User: The target is a cyclase from Bacteroidota.

Target sequence: MRSFSSSNEFHIFNINKPKKIKMNVIIKVSMANYDAWKEEFDNHAERAAVCDESKTTVGKVDETSCIVMLYDVDMKGMQELMGSEFMITLSEKMQIVNDEMHSFAPLQP

Starting nanobody: QLQLVESGGGLVQAGGSMRLSCAASRNIDDYAMGWHRQAPGKQRELVAKIFRKTPNYADSVKGRFTISRDNTKNTVYLQMNSLKVEDTAVYYCAATSREFNLRYWGQGTQVTVSS

In silico complex, binder last:
Amino acid sequence: MRSFSSSNEFHIFNINKPKKIKMNVIIKVSMANYDAWKEEFDNHAERAAVCDESKTTVGKVDETSCIVMLYDVDMKGMQELMGSEFMITLSEKMQIVNDEMHSFAPLQP
Amino acid sequence: QLQLVESGGGLVQAGGSMRLSCAASRNIDDYAMGWHRQAPGKQRELVAKIFRKTPNYADSVKGRFTISRDNTKNTVYLQMNSLKVEDTAVYYCAATSREFNLRYWGQGTQVTVSS
């Protein structure tokens, strides 16, 4: 893998594009208490804004873990959100950790 | 992705000392680093963690174990002193990314404390 300011074959410049890169994301999440986590998740507008929230799906696994599917994710926006002081503090408070995260391109019919 | 490789485990007598190392495949400045352990038949438990320069320890190891990091070598250490038979476990290095709060695990290293 070649790296150049985190770029590859287009090391000259990051070319401006008319759209942000969109991906679907699946996350396995651990937390101290699922119900408390779910309440916060459902009410977090900044999180909901980084994806197509109408398609967001959460599958509870047990009282301390779940699987989240996010669709049409603004990956840069998601990265900025997850690294924010708010999210860091919330994750410490609720013991939230992402155990697995996978991104993939939307399927096209 | 970030890869973590533990080393330094083995057999040690009770009362002895052992130092575990965890080598990361990339810079770890922005990661929260930690050690967990899993004894046979038990759930994996946090032993020690370090975020930036601040360590935290499980009560069962306070005063005996010390976590430290050398960011220039992308390495985290666990110094284990006054080892007890109940410290016998597989020890796992863990890293949690800041950007995605994503946790990465090493493969683990066995520590066996004999009486």

Advisor: All structures and changes in binding described here are predictions, not measurements.

User: What do Glu99Gln and Asn101Leu do? The binder's Glu99 rests against target Gln79, while its Asn101 hydrogen-bonds to target Ser91 and the backbones of Ile96 and Asn98.

Advisor: The variant ranks far below the start, which remains the working design. No reliable pose emerges. Leucine's side chain cannot hydrogen-bond, a plausible cause, though either swap could be responsible.

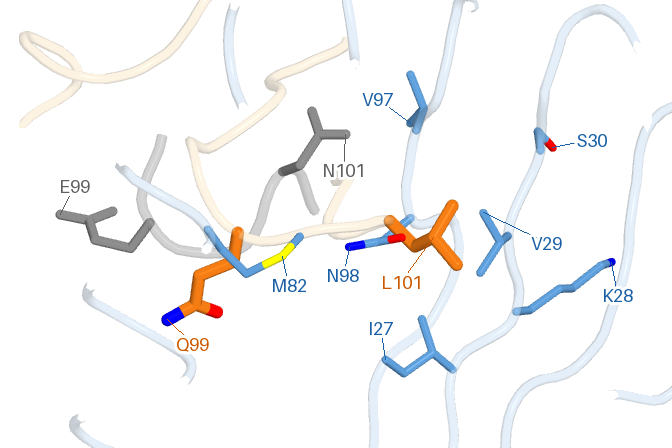
Asn101Leu and Glu99Gln are overlaid on the earlier pose, with old side chains gray, new ones orange and target residues, including Met82, Val97 and Asn98, blue. Only one of the repeated predictions is pictured each time, with dashes for its possible hydrogen bonds; the text follows the consensus of the predictions, so the two can differ.

User: What about Asp29Glu, Arg98Phe and Glu99Ala? Binder Asp29 has no steady contact, Arg98 lies against target Ile88, and Glu99 meets target Gln79.

Advisor: This is a much poorer predicted binder, with no dependable placement. Replacing neighboring charged residues with hydrophobic ones may alter how the CDR3 loop sits.

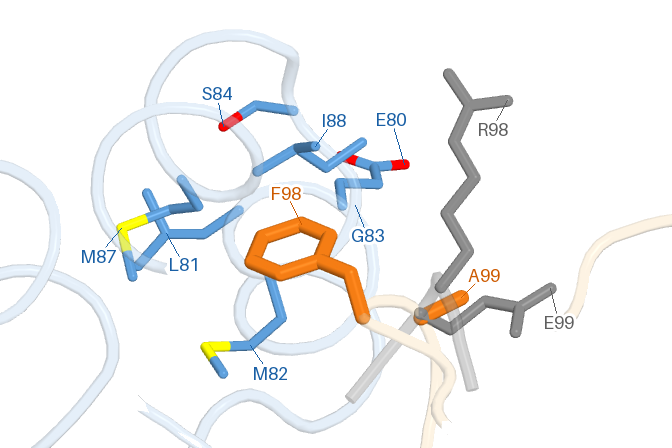
Arg98Phe and Glu99Ala are laid onto the earlier pose near target Met82, Gly83 and Ile88.

User: And Asn101Met with Arg103Tyr? Both original residues pair with the backbone of target Asn98, and the arginine also contacts target Val97 and forms a salt bridge with target Asp99.

Advisor: The pair scores far below the working design. The binding geometry is uncertain, but losing the asparagine's amide and the arginine's charge probably removes polar anchors.

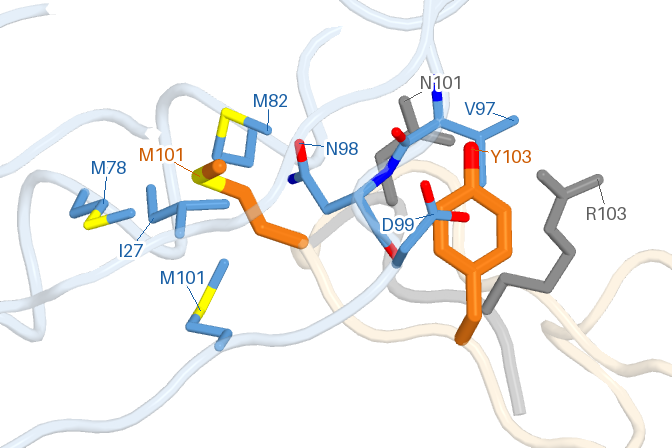
Asn101Met and Arg103Tyr appear on the earlier pose with target Val97, Asn98 and Asp99.

User: How do Phe100Ser and Leu102His fare? The phenylalanine sits against target Met78, Gln79 and Met101, the leucine against target Asn98, Glu100 and Met101.

Advisor: They are predicted to be strongly deleterious, and no convincing complex forms. More polar side chains likely cover the target's methionines poorly.

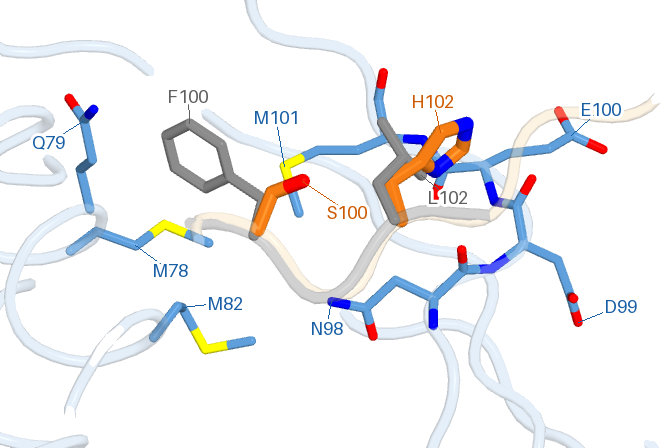
Phe100Ser and Leu102His are superimposed on the earlier pose beside target Met78, Glu100 and Met101.

User: What happens with Tyr31Asp, Asn56Asp and Glu99Asp? Of these binder residues, only Glu99 steadily touches the target, at Gln79.

Advisor: This variant ranks far higher and becomes the working design. Binder Asp99 only grazes Gln79, but contacts appear elsewhere: Phe51 meets target Ile88, Arg52 forms a salt bridge with target Glu85, and Arg98 hydrogen-bonds to the backbone of target Gly83. The shorter acid may let the loops settle against this helical surface, although no swap can be credited alone.

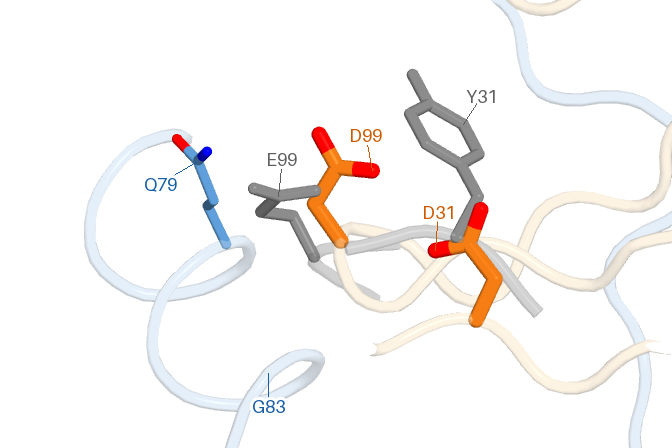
Glu99Asp and Tyr31Asp are shown with target Gln79 and Gly83.

User: What of Ala32Thr, Arg52Lys and Thr96Leu? The alanine has no steady contact, the arginine pairs with target Glu85, and the threonine brushes target Val97.

Advisor: The combination is predicted to be neutral and is not kept. Binder Leu96 now presses on target Val97 and Leu102 reaches target Met101, but Lys52 lacks the salt bridge and Phe51 leaves target Ile88. Gains and losses may cancel.

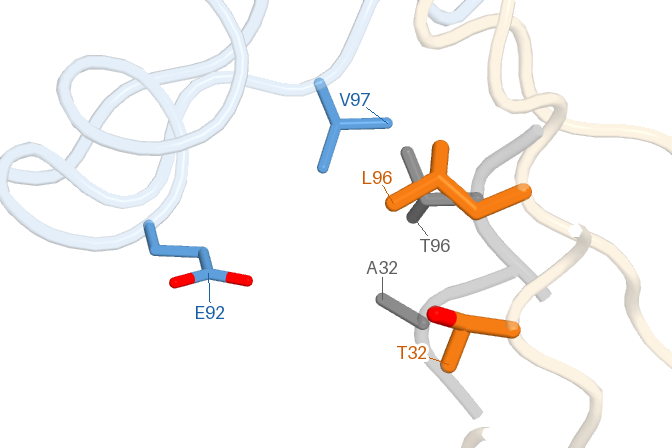
Thr96Leu and Ala32Thr are shown with target Glu92 and Val97.

User: Suppose the swaps are Arg52Ser, Asn101Tyr and Leu102Phe. In that order, the old residues engage target Glu85; Ser91, Ile96 and Asn98; and Asn98 and Glu100.

Advisor: The result is far inferior by the score and lacks a trustworthy pose. Serine cannot keep the salt bridge, and the aromatic rings may crowd the target strand around Asn98.

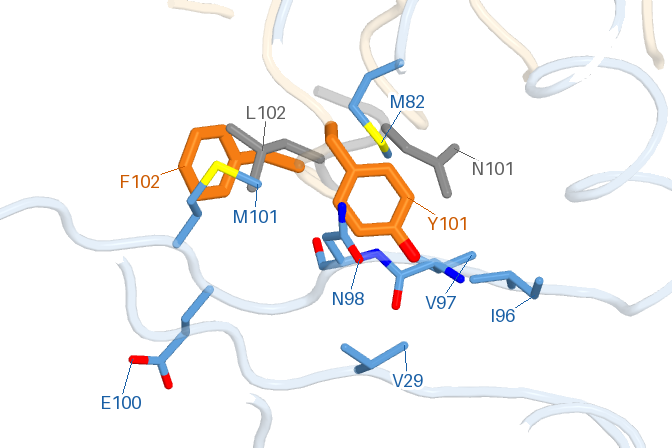
Asn101Tyr and Leu102Phe are overlaid on the earlier pose near target Ile96, Asn98 and Glu100.

User: How about Lys53Gly, Asp99Val and Leu102Arg? The lysine has no steady partner, the aspartate skims target Gln79, and the leucine lies along target Asn98 and Glu100.

Advisor: The variant ranks much lower, and its contacts cannot be assigned with confidence. Arginine might seem suited to the acidic Glu100, but leucine's compact hydrophobic shape may matter more. The other swaps could also contribute.

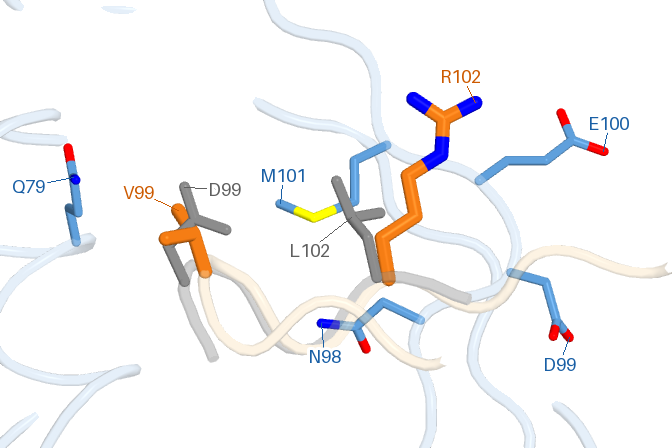
Leu102Arg and Asp99Val are shown with target Gln79, Asn98 and Glu100.

User: And Asp30Ile, Thr96Glu and Asn101Gln? Binder Asp30 makes no lasting contact, Thr96 grazes target Val97, and Asn101 bonds to target Ser91, Ile96 and Asn98.

Advisor: Together they score far below the working design, with no settled pose. Glutamine keeps the amide but may reach too far for the same bonds, while glutamate brings charge toward the nonpolar Val97.

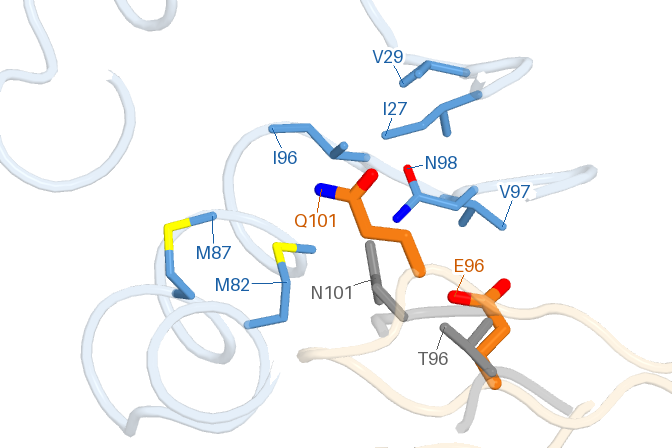
Asn101Gln and Thr96Glu appear on the earlier pose beside target Ile96, Val97 and Asn98.

User: What do Ala32Thr, Thr96Leu and Asp99Val give? The alanine has no regular partner, and the other two lightly touch target Val97 and Gln79, respectively.

Advisor: They give a poorer predicted binder. The leucine and valine fit more closely against those partners, yet binder Phe51 loses target Ile88, Arg52 loses target Glu85, and Arg98 loses its bond to target Gly83. The first two swaps also occur in the neutral variant, so suspicion falls on Asp99Val, which may shift the loops.

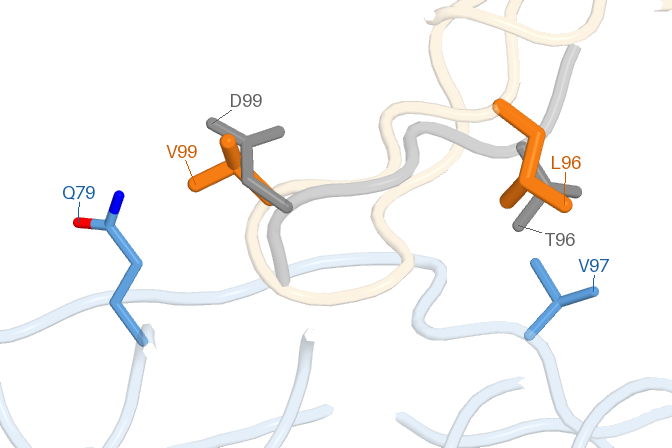
Asp99Val and Thr96Leu are shown with target Gln79 and Val97.

User: Consider Phe51Asn, Thr96Val and Phe100Asn. Binder Phe51 leans on target Ile88, Thr96 brushes target Val97, and Phe100 contacts target Gln79 and Met101.

Advisor: This variant ranks lower. Binder Val96 meets target Val97 and Arg103 regains its salt bridge to target Asp99, but Asn51 only skims target Glu92 and Arg52 loses target Glu85. Binder Asn100 touches target Met82 and keeps the backbone bond to target Asn98. Losing both rings probably outweighs the gains.

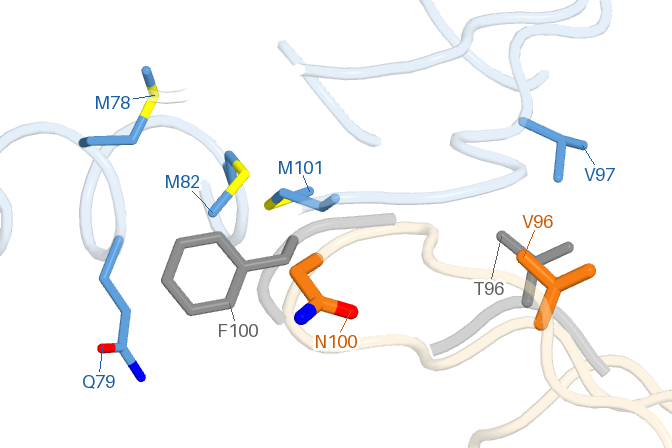
Phe100Asn and Thr96Val are shown with target Gln79, Met82, Val97 and Met101.

User: What about Arg52Asn, Phe100Leu and Arg103Leu? The old residues meet target Glu85; Gln79 and Met101; and Val97 and Asn98, respectively.

Advisor: The set is predicted to be highly deleterious, leaving the pose unresolved. Removing both arginines may cost attraction to the target's acidic residues, and leucine may not fill the ring's space.

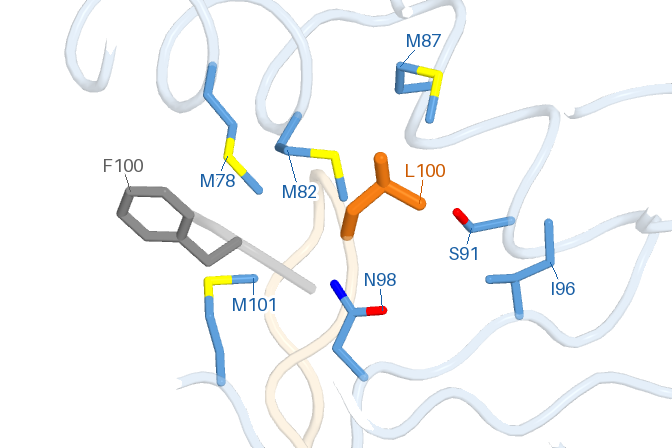
Phe100Leu is laid onto the earlier pose among target Met78, Met82 and Met101.

User: How does Phe51Trp with Asn101Ser compare? The phenylalanine touches target Ile88, and the asparagine links target Ser91, Ile96 and Asn98.

Advisor: It scores far lower and cannot be placed reliably. Serine can hydrogen-bond but may be too short to span these partners, and tryptophan may be too bulky.

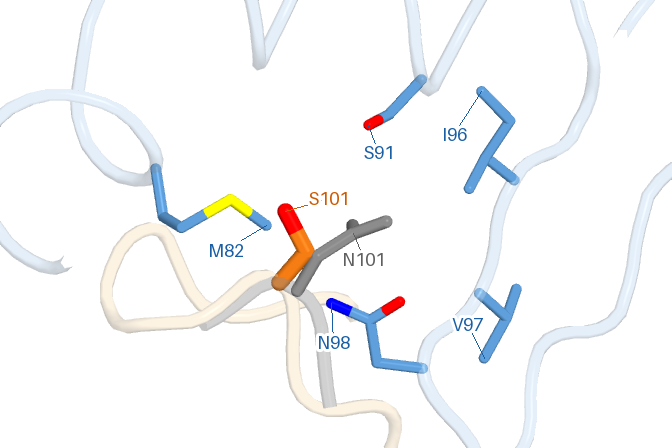
Asn101Ser is shown with target Ser91, Ile96 and Asn98.

User: And Arg98Lys with Leu102Pro? The arginine bonds to target Gly83, pairs with Glu85 and rests on Ile88, while the leucine contacts target Asn98 and Glu100.

Advisor: This is a far poorer predicted binder, with no clear docking geometry. Lysine keeps the charge but offers fewer hydrogen bonds, and proline may distort the backbone that pairs with the target strand.

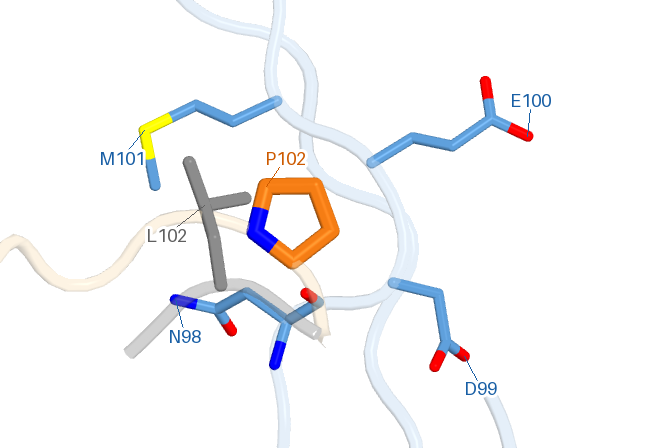
Leu102Pro is superimposed on the earlier pose near target Asn98, Glu100 and Met101.

User: What follows from Ala32Leu, Phe51Lys and Asn101Phe? The alanine has no steady contact, the phenylalanine covers target Ile88, and the asparagine bonds to target Ser91, Ile96 and Asn98.

Advisor: The variant is much inferior by the score, and its interface is undetermined. A ring cannot replace the amide's hydrogen bonds, and lysine is probably a poor partner for Ile88.

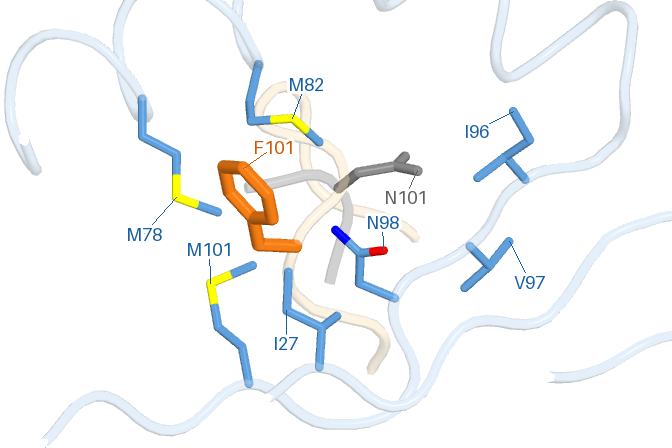
Asn101Phe appears on the earlier pose with target Met82, Ile96 and Asn98.

User: Take Arg98Tyr, Phe100Gln and Arg103Met. Their original target partners include Gly83, Glu85 and Ile88; Gln79 and Met101; and Val97 and Asn98, respectively.

Advisor: This ranks far below the working design and yields no credible pose. CDR3 loses two positive charges and a hydrophobic anchor, any of which could matter.

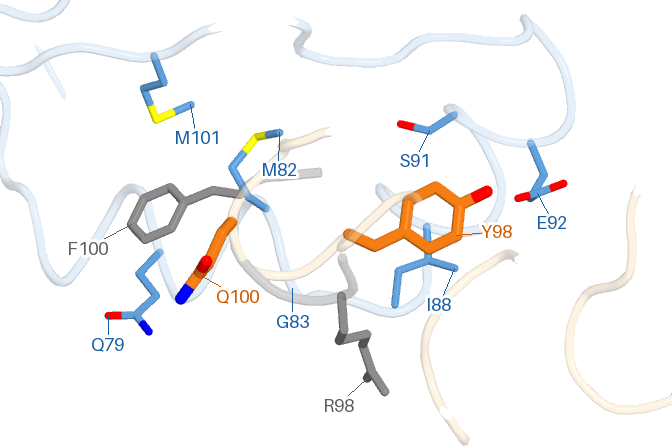
Phe100Gln and Arg98Tyr are overlaid on the earlier pose near target Gln79, Gly83, Ile88 and Met101.

User: How do Phe100His and Leu102Ala do? The phenylalanine lies against target Gln79 and Met101, the leucine against target Asn98 and Glu100.

Advisor: They are predicted to be strongly deleterious, with no well-defined complex. Histidine is smaller and more polar than phenylalanine, and alanine removes most of leucine's side chain, so lost packing is a likely cause.

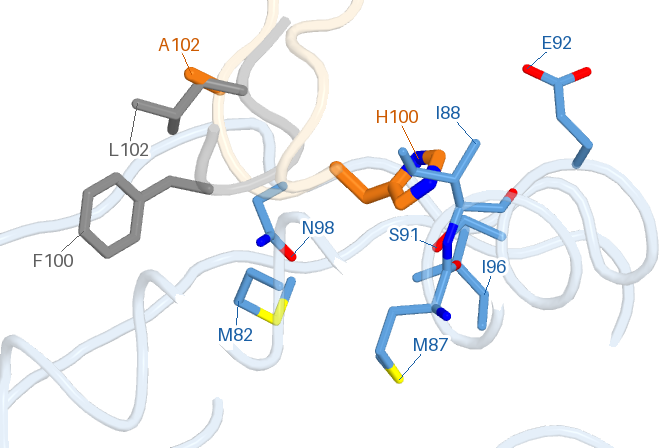
Phe100His and Leu102Ala are laid onto the earlier pose with target Met82, Ile88 and Asn98.

User: What about Asp56Asn and Thr96Val? Binder Asp56 has no steady contact, and Thr96 only grazes target Val97.

Advisor: The variant ranks higher and becomes the working design. Binder Val96 nestles against target Val97, and Arg103 recovers its salt bridge with target Asp99. The restored Asn56 still has no steady partner. Valine replaces threonine's hydroxyl with a methyl, which probably suits its nonpolar neighbor, though the two swaps are not tested separately.

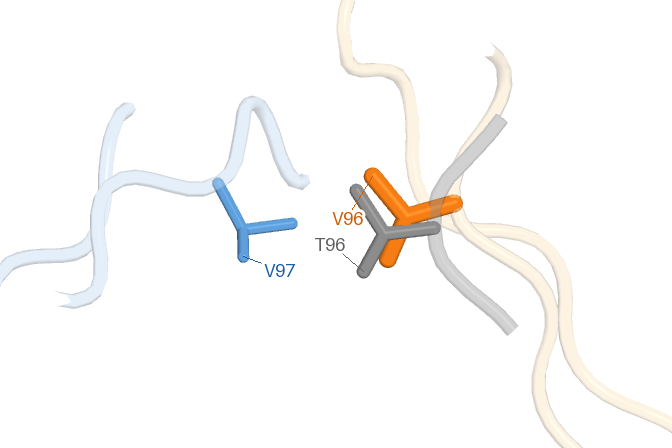
Thr96Val is shown beside target Val97.

User: Which design ranks highest overall?

Advisor: That last variant does, scoring far above the start with a confidently predicted interface. It carries Tyr31Asp, Thr96Val and Glu99Asp.

Final sequence: QLQLVESGGGLVQAGGSMRLSCAASRNIDDDAMGWHRQAPGKQRELVAKIFRKTPNYADSVKGRFTISRDNTKNTVYLQMNSLKVEDTAVYYCAAVSRDFNLRYWGQGTQVTVSS

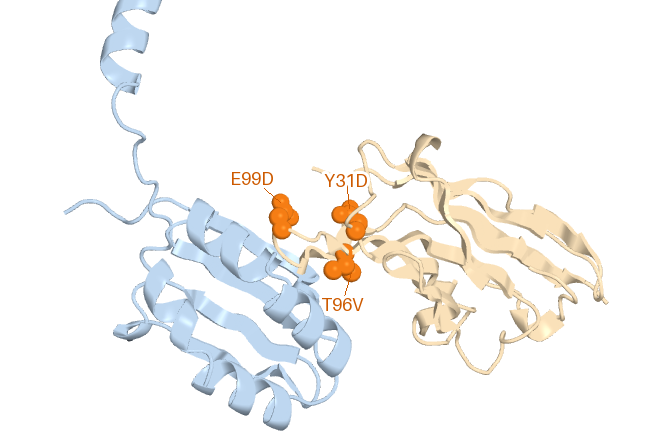
The whole final complex shows the target in pale blue, the binder in pale orange and the side chains that differ from the start as orange spheres.

User: What does this target want from a binder?

Advisor: The predictions favor a CDR3 that pairs its backbone with target Asn98 while gripping the nearby helical surface. Binder Asn101 supplies a short amide for target Ser91 and the Ile96 backbone. Binder Phe100 sets a hydrophobic ring among target Met75, Met78, Met82 and Met101, and binder Leu102 lays an aliphatic side chain along the strand. At binder position 96, a small hydrophobic residue appears to suit target Val97. At binder position 99, aspartate is favored, though its own contacts do not explain why.

Around this core, the predictions favor positive charges facing the target's acids: binder Arg52 and Arg98 with target Glu85, Arg103 with target Asp99, and Lys49 with target Glu92. Binder Phe51 adds an aromatic face against target Ile88.

Because the swaps come in groups, these preferences are inferences. They argue against making the binder's phenylalanines polar and, above all, against replacing its Arg98, Asn101, Leu102 or Arg103, since every variant that does so ranks far lower, even when the substitute is chemically similar.